Editing a nanobody against a glycoside hydrolase family 65 protein

The starting design was a nanobody of 112 residues, set against a patch of helices and loops on a bacterial glycoside hydrolase family 65 C-terminal domain-containing protein. Every structure and outcome here was computed, not measured in an assay. Residues are numbered sequentially along each chain, not by an antibody scheme.

Target: MKIRKKTFYGRGDHYNHSGYADLIITGLAGLRPRADNTVEVNPLAPARWDWFCLDNIPYHGKILTIVWDKAGTKFAKGKGLRLFSGSKEIAASASLARITGALV

Starting design: EVQLVESGGGLVQAGGSLRLSCVASGILDEDDILAWYRQPPGNERDWVATIVDDLTRYADSVKGRFTVSRDNAKNTLYLQMNSLEPEDTATYYCWDLDRNIWGQGTLVTVSS

Computed backbone of the complex, before any changes:
């Protein structure tokens, strides 16, 4: 079993990292742009990963965080896949899956 | 130290196919996050596809036409490009996200 730690940041700095942001936002987080108030994520992560965190993801003027913690022991944010807007949990799943929540 | 080298680019007619290769000089881990990007002339790099282990994801503009794959025995990442359009003209780069290393790129030109 391989343990994988990942923390990624969305950045809008002067280097114009739109390619990195697109990879993190669309390629890894599976965060699809929507006009409504629904946030949809579908992380591209193998089920064998024990945990990962995609932090500081800008979306519609809010900051999102995506946490996967298989055992719930790495981040103290609960077991499973969780989506946060700021500090508020807006979606969760026991498994790595597509999840949706209301942006707050 | 890992280095990435792309190859397989060239001139192709619209509707044609090409397969790009990205060979790593070191051993690639199945947990490595590998991606293809492309840079059209005079434009920014755009994301094309990502692969982690056997999981893949594609940009909407290439979905159904492009296939990313890897051969761990050869430390090689592939991009199969079918039904090419003039808008696919770009320099194609492979990227190792964890190591933040890029290849030198390979030019694909799709003529109408």

The nanobody used all three of its binding loops, the CDRs. CDR1 lay near the target's Lys2, Leu28 and Trp49, CDR2 covered the target loop around Leu44 and Pro46, and CDR3 reached the target's Phe8, Tyr20 and Leu23. Framework residues Tyr37 and Trp47 leaned on a helical stretch, while several binder aspartates paired with lysine and arginine side chains across the interface. Each round edited the best design so far, called the reference, and was compared with it.

Round 1 put tyrosine in place of Asp31 in CDR1, and the variant showed poorer predicted binding. The aspartate had formed a salt bridge with the target's Arg48 and hydrogen bonds with its Arg4 and Trp49. Tyrosine lay against the target's Lys2, Arg4 and Trp49 and hydrogen-bonded to the Lys2 backbone, but that apparently did not repay the polar contacts it lost. The edit was dropped.

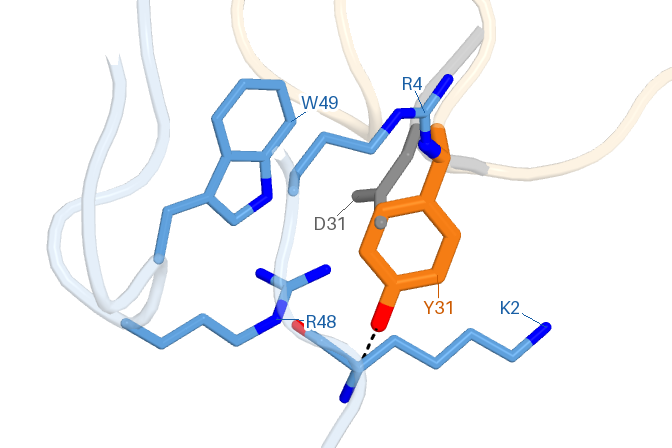
Tyrosine in place of Asp31, with the old side chain gray, the new one orange, and target residues Lys2, Arg4, Arg48 and Trp49 blue. Dashes in these pictures mark polar contacts in a single prediction; the discussion ignores those that don't recur across predictions.

Round 2 tried glutamate in place of Asp32 in CDR1, giving a binder predicted to be on par with the reference. The aspartate had only grazed the target's Arg4, and glutamate found no lasting partner, so there seemed to be little to gain or lose. The reference stayed as it was.

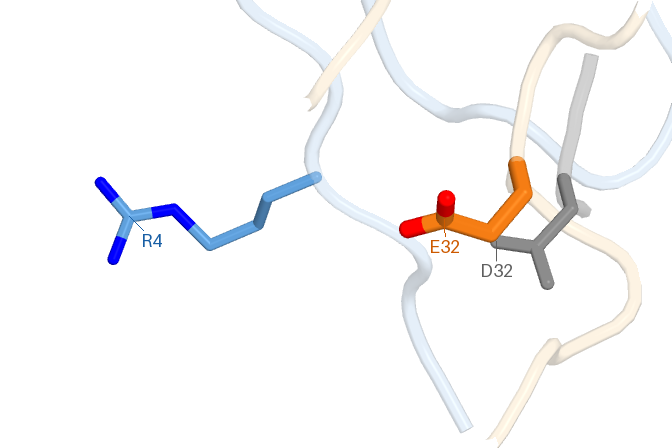
Glutamate in place of Asp32, shown with the target's Arg4.

Round 3 put valine in place of Ile33 in CDR1, and the variant was expected to associate about as readily as the reference. Isoleucine had touched the target's Phe8, Leu28 and Trp49, whereas the shorter valine reached only Leu28. A smaller branched hydrophobic residue appeared sufficient, but the edit was not kept.

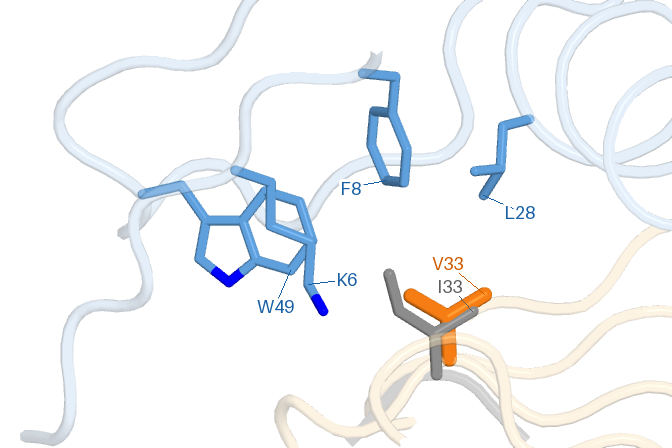
Valine in place of Ile33, shown with the target's Lys6, Phe8, Leu28 and Trp49.

Round 4 combined asparagine in place of Asp31 with tryptophan in place of Val52 in CDR2. Judged against the reference, the pair greatly diminished predicted binding, and the nanobody could not be placed reliably. Asparagine removed the charge facing the target's Arg48, and tryptophan may have been too large for the spot valine filled against the target's Pro46 and Trp49. Either could have been responsible, and both were dropped.

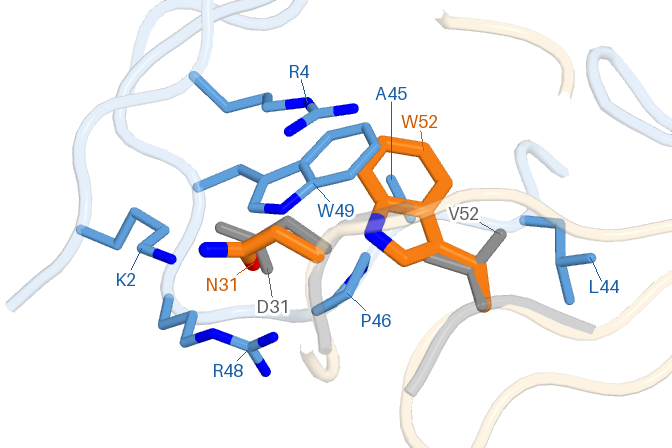
Asparagine in place of Asp31 and tryptophan in place of Val52, laid onto the earlier pose with the target's Pro46, Arg48 and Trp49.

Round 5 put proline in place of Asn100 in CDR3, and under this edit the modelled interface became stronger. Asparagine had rested on the target's Tyr20 and hydrogen-bonded to it, while proline made no consistent contact. Elsewhere, the binder's Asp31 gained a salt bridge to target Arg4 and its Leu97 met target Tyr20, although its Tyr37 let go of target Leu23. Proline restricts the backbone, so the benefit may have come from a change in loop shape. This variant became the reference.

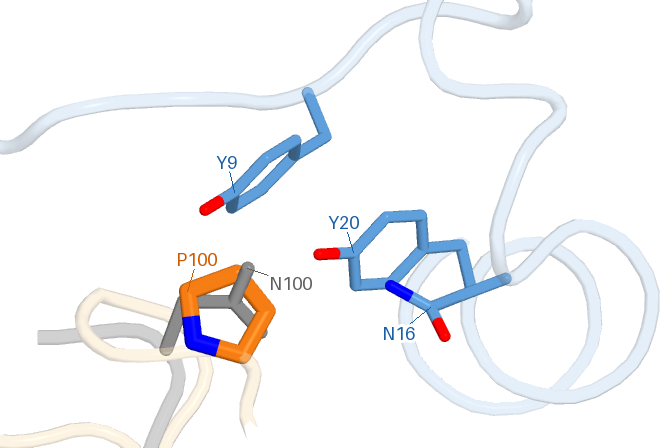
Proline in place of Asn100, shown with the target's Tyr9, Asn16 and Tyr20.

Round 6 tried glutamine in place of Glu30 in CDR1, and predicted affinity stayed about level. Glutamate had leaned on the target's Arg48, which glutamine only brushed, while the binder's Asp53 picked up contact with target Pro46. The charge at position 30 seemed dispensable in this design, and the reference was unchanged.

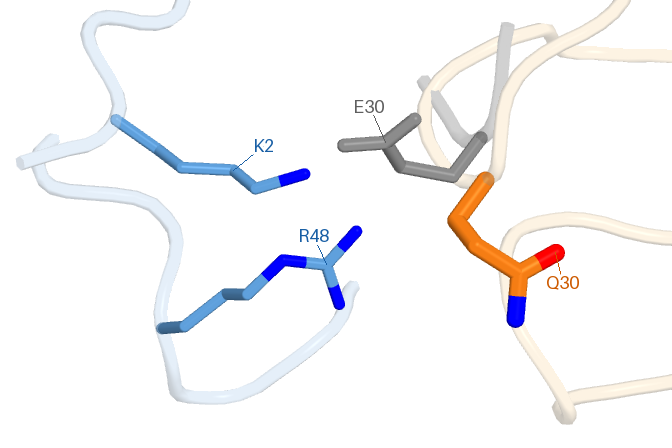
Glutamine in place of Glu30, shown with the target's Lys2 and Arg48.

Round 7 paired phenylalanine in place of Ile33 with glutamate in place of Leu97 in CDR3. The variant showed far poorer predicted binding, with no dependable arrangement of the complex. Ile33 had contacted the target's Leu23, Leu28 and Trp49, and Leu97 its Tyr20 and Leu23. A bulky ring could have crowded this hydrophobic surface, and burying a carboxylate there would be costly, but the two effects could not be separated. Neither edit was kept.

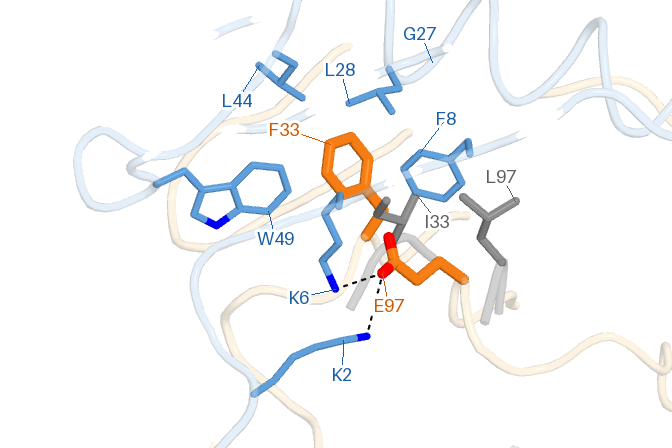
Phenylalanine in place of Ile33 and glutamate in place of Leu97, shown with target residues including Phe8, Leu28 and Trp49.

Round 8 brought back glutamate in place of Asp32, together with alanine in place of Tyr58 in CDR2. The binder was predicted to be tighter than the reference. Neither position held on to the target before or after, so the contacts did not explain the gain. The glutamate had been neutral in an earlier design, but the alanine was never tried alone, so the credit stayed with the pair. Both joined Pro100 in the new reference.

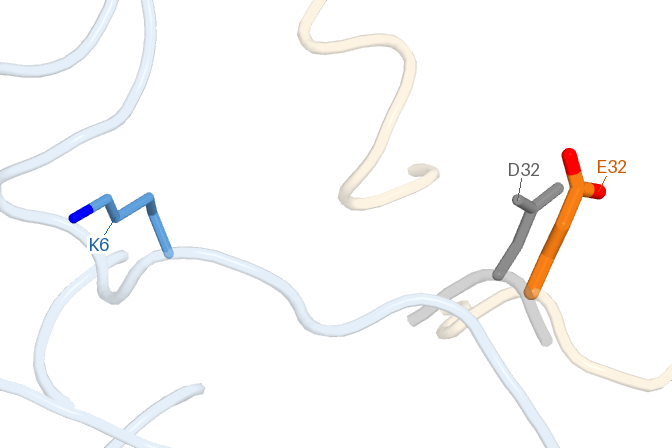
Glutamate in place of Asp32, shown with the target's Lys6.

Round 9 put tyrosine in place of Asp53 and phenylalanine in place of Leu55, both in CDR2. The variant was expected to associate far less readily, and its position on the target was uncertain. Asp53 had made a salt bridge with the target's Arg48, and Leu55 had fitted against the target's Leu44, Ala45 and Pro46. The lost charge, the added aromatic bulk, or both may have spoiled that fit, and the pair was discarded.

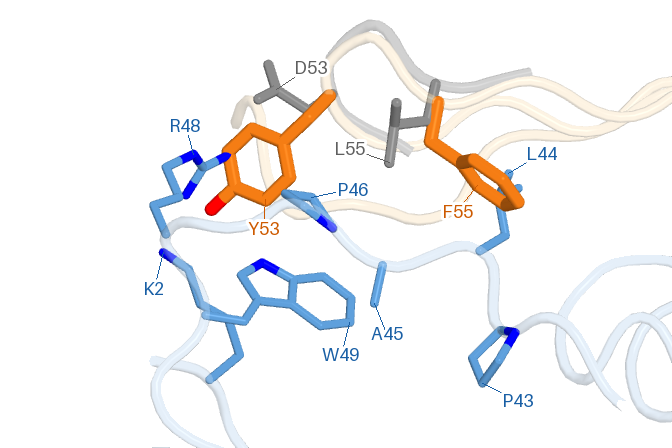
Tyrosine in place of Asp53 and phenylalanine in place of Leu55, laid onto the earlier pose with the target's Leu44, Ala45, Pro46 and Arg48.

Round 10 tried phenylalanine in place of Leu97 in CDR3. Compared with the reference, it diminished predicted binding. Leucine had touched the target's Tyr20, and the ring added the target's Phe8 and Ile24. However, the binder's Tyr37 lost target Gly19, and its Trp47 lost target Asp22 and Leu23. The larger side chain may have made its local gains by nudging the framework away from the helix. Leucine stayed.

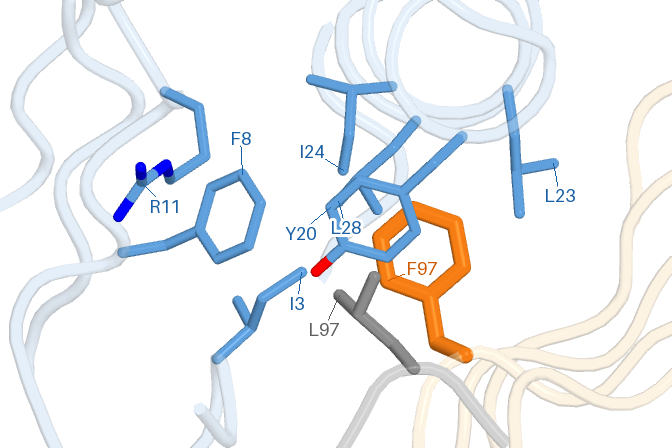
Phenylalanine in place of Leu97, shown with target residues including Phe8, Tyr20, Leu23 and Ile24.

Round 11 put isoleucine in place of Thr56 in CDR2, and the modelled interface became neither stronger nor weaker. Both side chains merely skimmed the target's Leu44, so the added hydrophobic surface probably had little to rest on. The binder's Ile33 regained contact with target Trp49 to no clear benefit, and the edit was left behind.

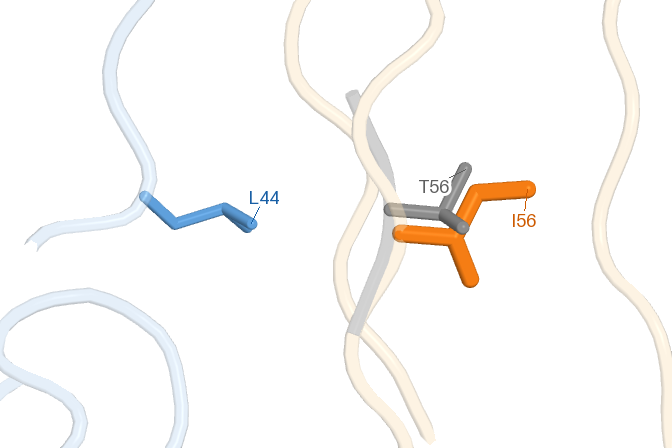
Isoleucine in place of Thr56, shown with the target's Leu44.

Round 12 combined glutamine in place of Asp53 with leucine in place of Arg57, both in CDR2. Predicted affinity sank far below the reference, and no trustworthy pose emerged. Glutamine could not reproduce the salt bridge to the target's Arg48, and a leucine side chain could not donate hydrogen bonds like those arginine had made to the backbone of target Gly27 and Asn42. Either loss might have mattered, and both edits were dropped.

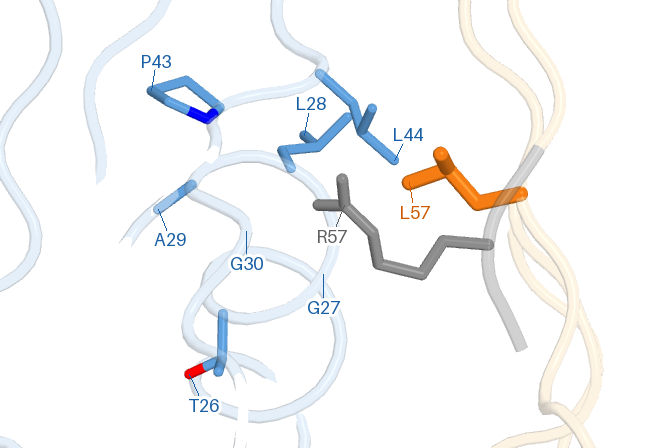
Leucine in place of Arg57, shown with target residues including Gly27, Pro43 and Leu44.

Round 13 returned to tyrosine in place of Asp31, now with histidine in place of Leu55. The variant showed much poorer predicted binding. Tyrosine gave up the aspartate's links to target Arg48 and Trp49 and made no stable replacement. The more polar histidine kept the target's Leu44 and Pro46 but lost Ala45. The fall exceeded that for tyrosine alone, hinting that histidine added harm, though the reference had changed in between. Neither was retained.

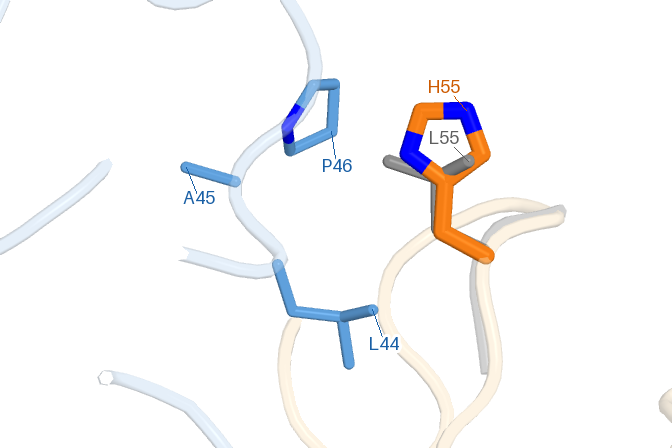
Histidine in place of Leu55, shown with the target's Leu44, Ala45 and Pro46.

Round 14 put arginine in place of Ile33 in CDR1 and proline in place of Thr50 in CDR2. The binder was predicted to be far looser, and it settled into no convincing position. Isoleucine had sat against the target's Leu28, and threonine against its Leu23 and Leu44. A charge beside those leucines could have been unfavorable, and proline could have distorted the start of CDR2. The pair was set aside with the cause unresolved.

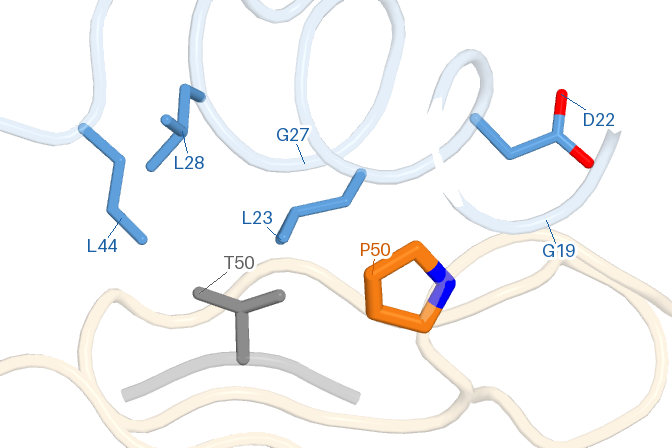
Proline in place of Thr50, laid onto the earlier pose with target residues including Leu23, Leu28 and Leu44.

Round 15 paired isoleucine in place of Val52 with lysine in place of Pro100. Judged against the reference, these edits improved predicted binding. Isoleucine kept valine's contacts with the target's Pro46 and Trp49 and added Leu44. Lysine lay against target Tyr15, whereas proline had scarcely reached target His14. The binder's framework residues Glu44 and Arg45 also engaged target Ser18, the latter through a backbone hydrogen bond. Fuller packing and a wider footprint may both have helped, but neither edit was isolated. Both entered the new reference.

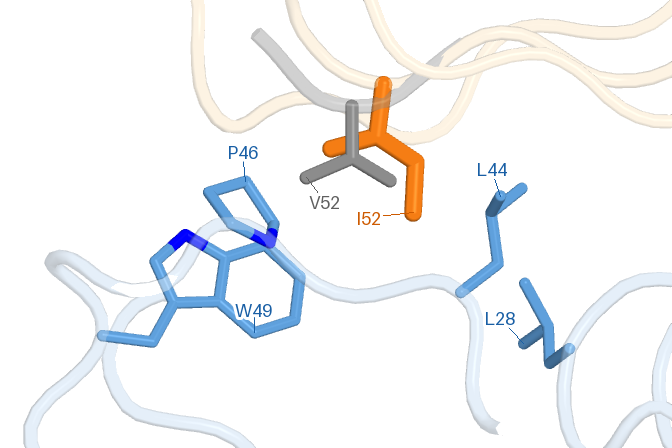
Isoleucine in place of Val52, shown with the target's Leu28, Leu44, Pro46 and Trp49.

Round 16 put glycine in place of Thr50, and under this edit the modelled interface became much weaker. With no side chain, the position lost its contact with the target's Leu23, and the binder's framework lost contacts with target His17 and Ser18. Glycine may have left a cavity or made the backbone too flexible, with effects beyond its own site. Threonine stayed.

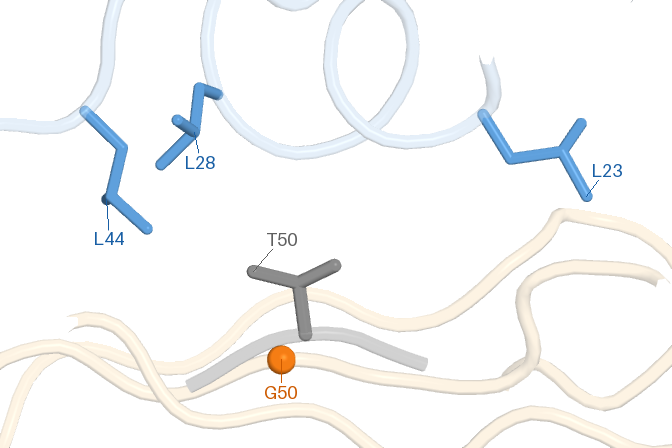
Glycine in place of Thr50, shown with the target's Leu23, Leu28 and Leu44.

Round 17 tried isoleucine in place of Leu55, and predicted affinity fell far below the reference. Both side chains touched the target's Leu44, Ala45 and Pro46. Elsewhere, the binder's Asp29 gained a salt bridge to target Arg4 and its Tyr37 lost target His17. These modest changes did not explain so large a drop, though branching closer to the backbone may have suited the loop poorly. The edit was not kept.

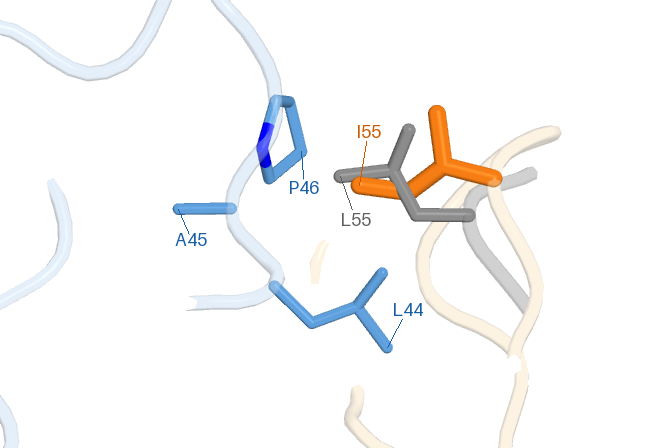
Isoleucine in place of Leu55, shown with the target's Leu44, Ala45 and Pro46.

The best design overall was the round 15 variant, which differed from the start by Glu32, Ile52, Ala58 and Lys100. It ranked far above the starting design in predicted binding, and its interface was modelled with confidence.

Final design: EVQLVESGGGLVQAGGSLRLSCVASGILDEDEILAWYRQPPGNERDWVATIIDDLTRAADSVKGRFTVSRDNAKNTLYLQMNSLEPEDTATYYCWDLDRKIWGQGTLVTVSS

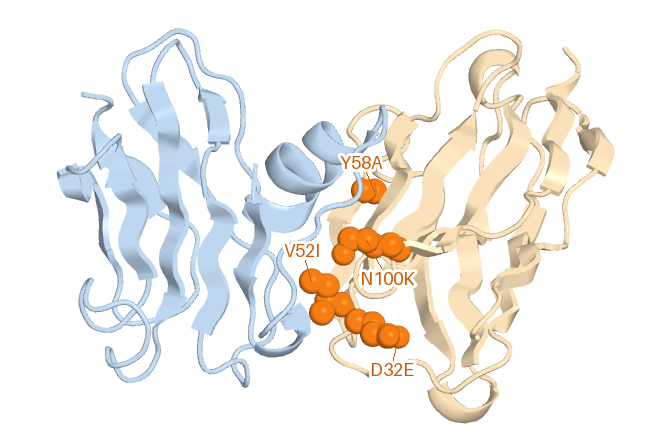
The whole final complex, with the target pale blue, the binder pale orange, and side chains that differ from the start as orange spheres.

Against this target, the predictions favored modestly sized aliphatic side chains on the hydrophobic surface. Binder position 33 accepted isoleucine or valine against target Leu28, and position 52 carried isoleucine in the best design, against target Leu44, Pro46 and Trp49. Leucine was preferred at binder position 55, where even isoleucine fared badly, and at 97, beside target Tyr20. The binder's Thr50 and Trp47 covered target Leu23, while its Tyr37, Glu44, Arg45, Trp95 and Lys100 extended the interface along the target from Tyr15 to Gly19.

Around that core, the favored design kept its polar anchors: Asp31 and Asp53 facing target Arg48, and Arg57 bonding to the target's backbone, although the evidence for the latter two came only from paired edits. Binder positions 30, 32, 56 and 58 tolerated the changes tried. The predictions argued most directly against tyrosine at 31, glycine at 50, isoleucine at 55 and phenylalanine at 97. More tentatively, the paired edits argued against neutralizing the anchors or pushing charges and large rings into the hydrophobic core.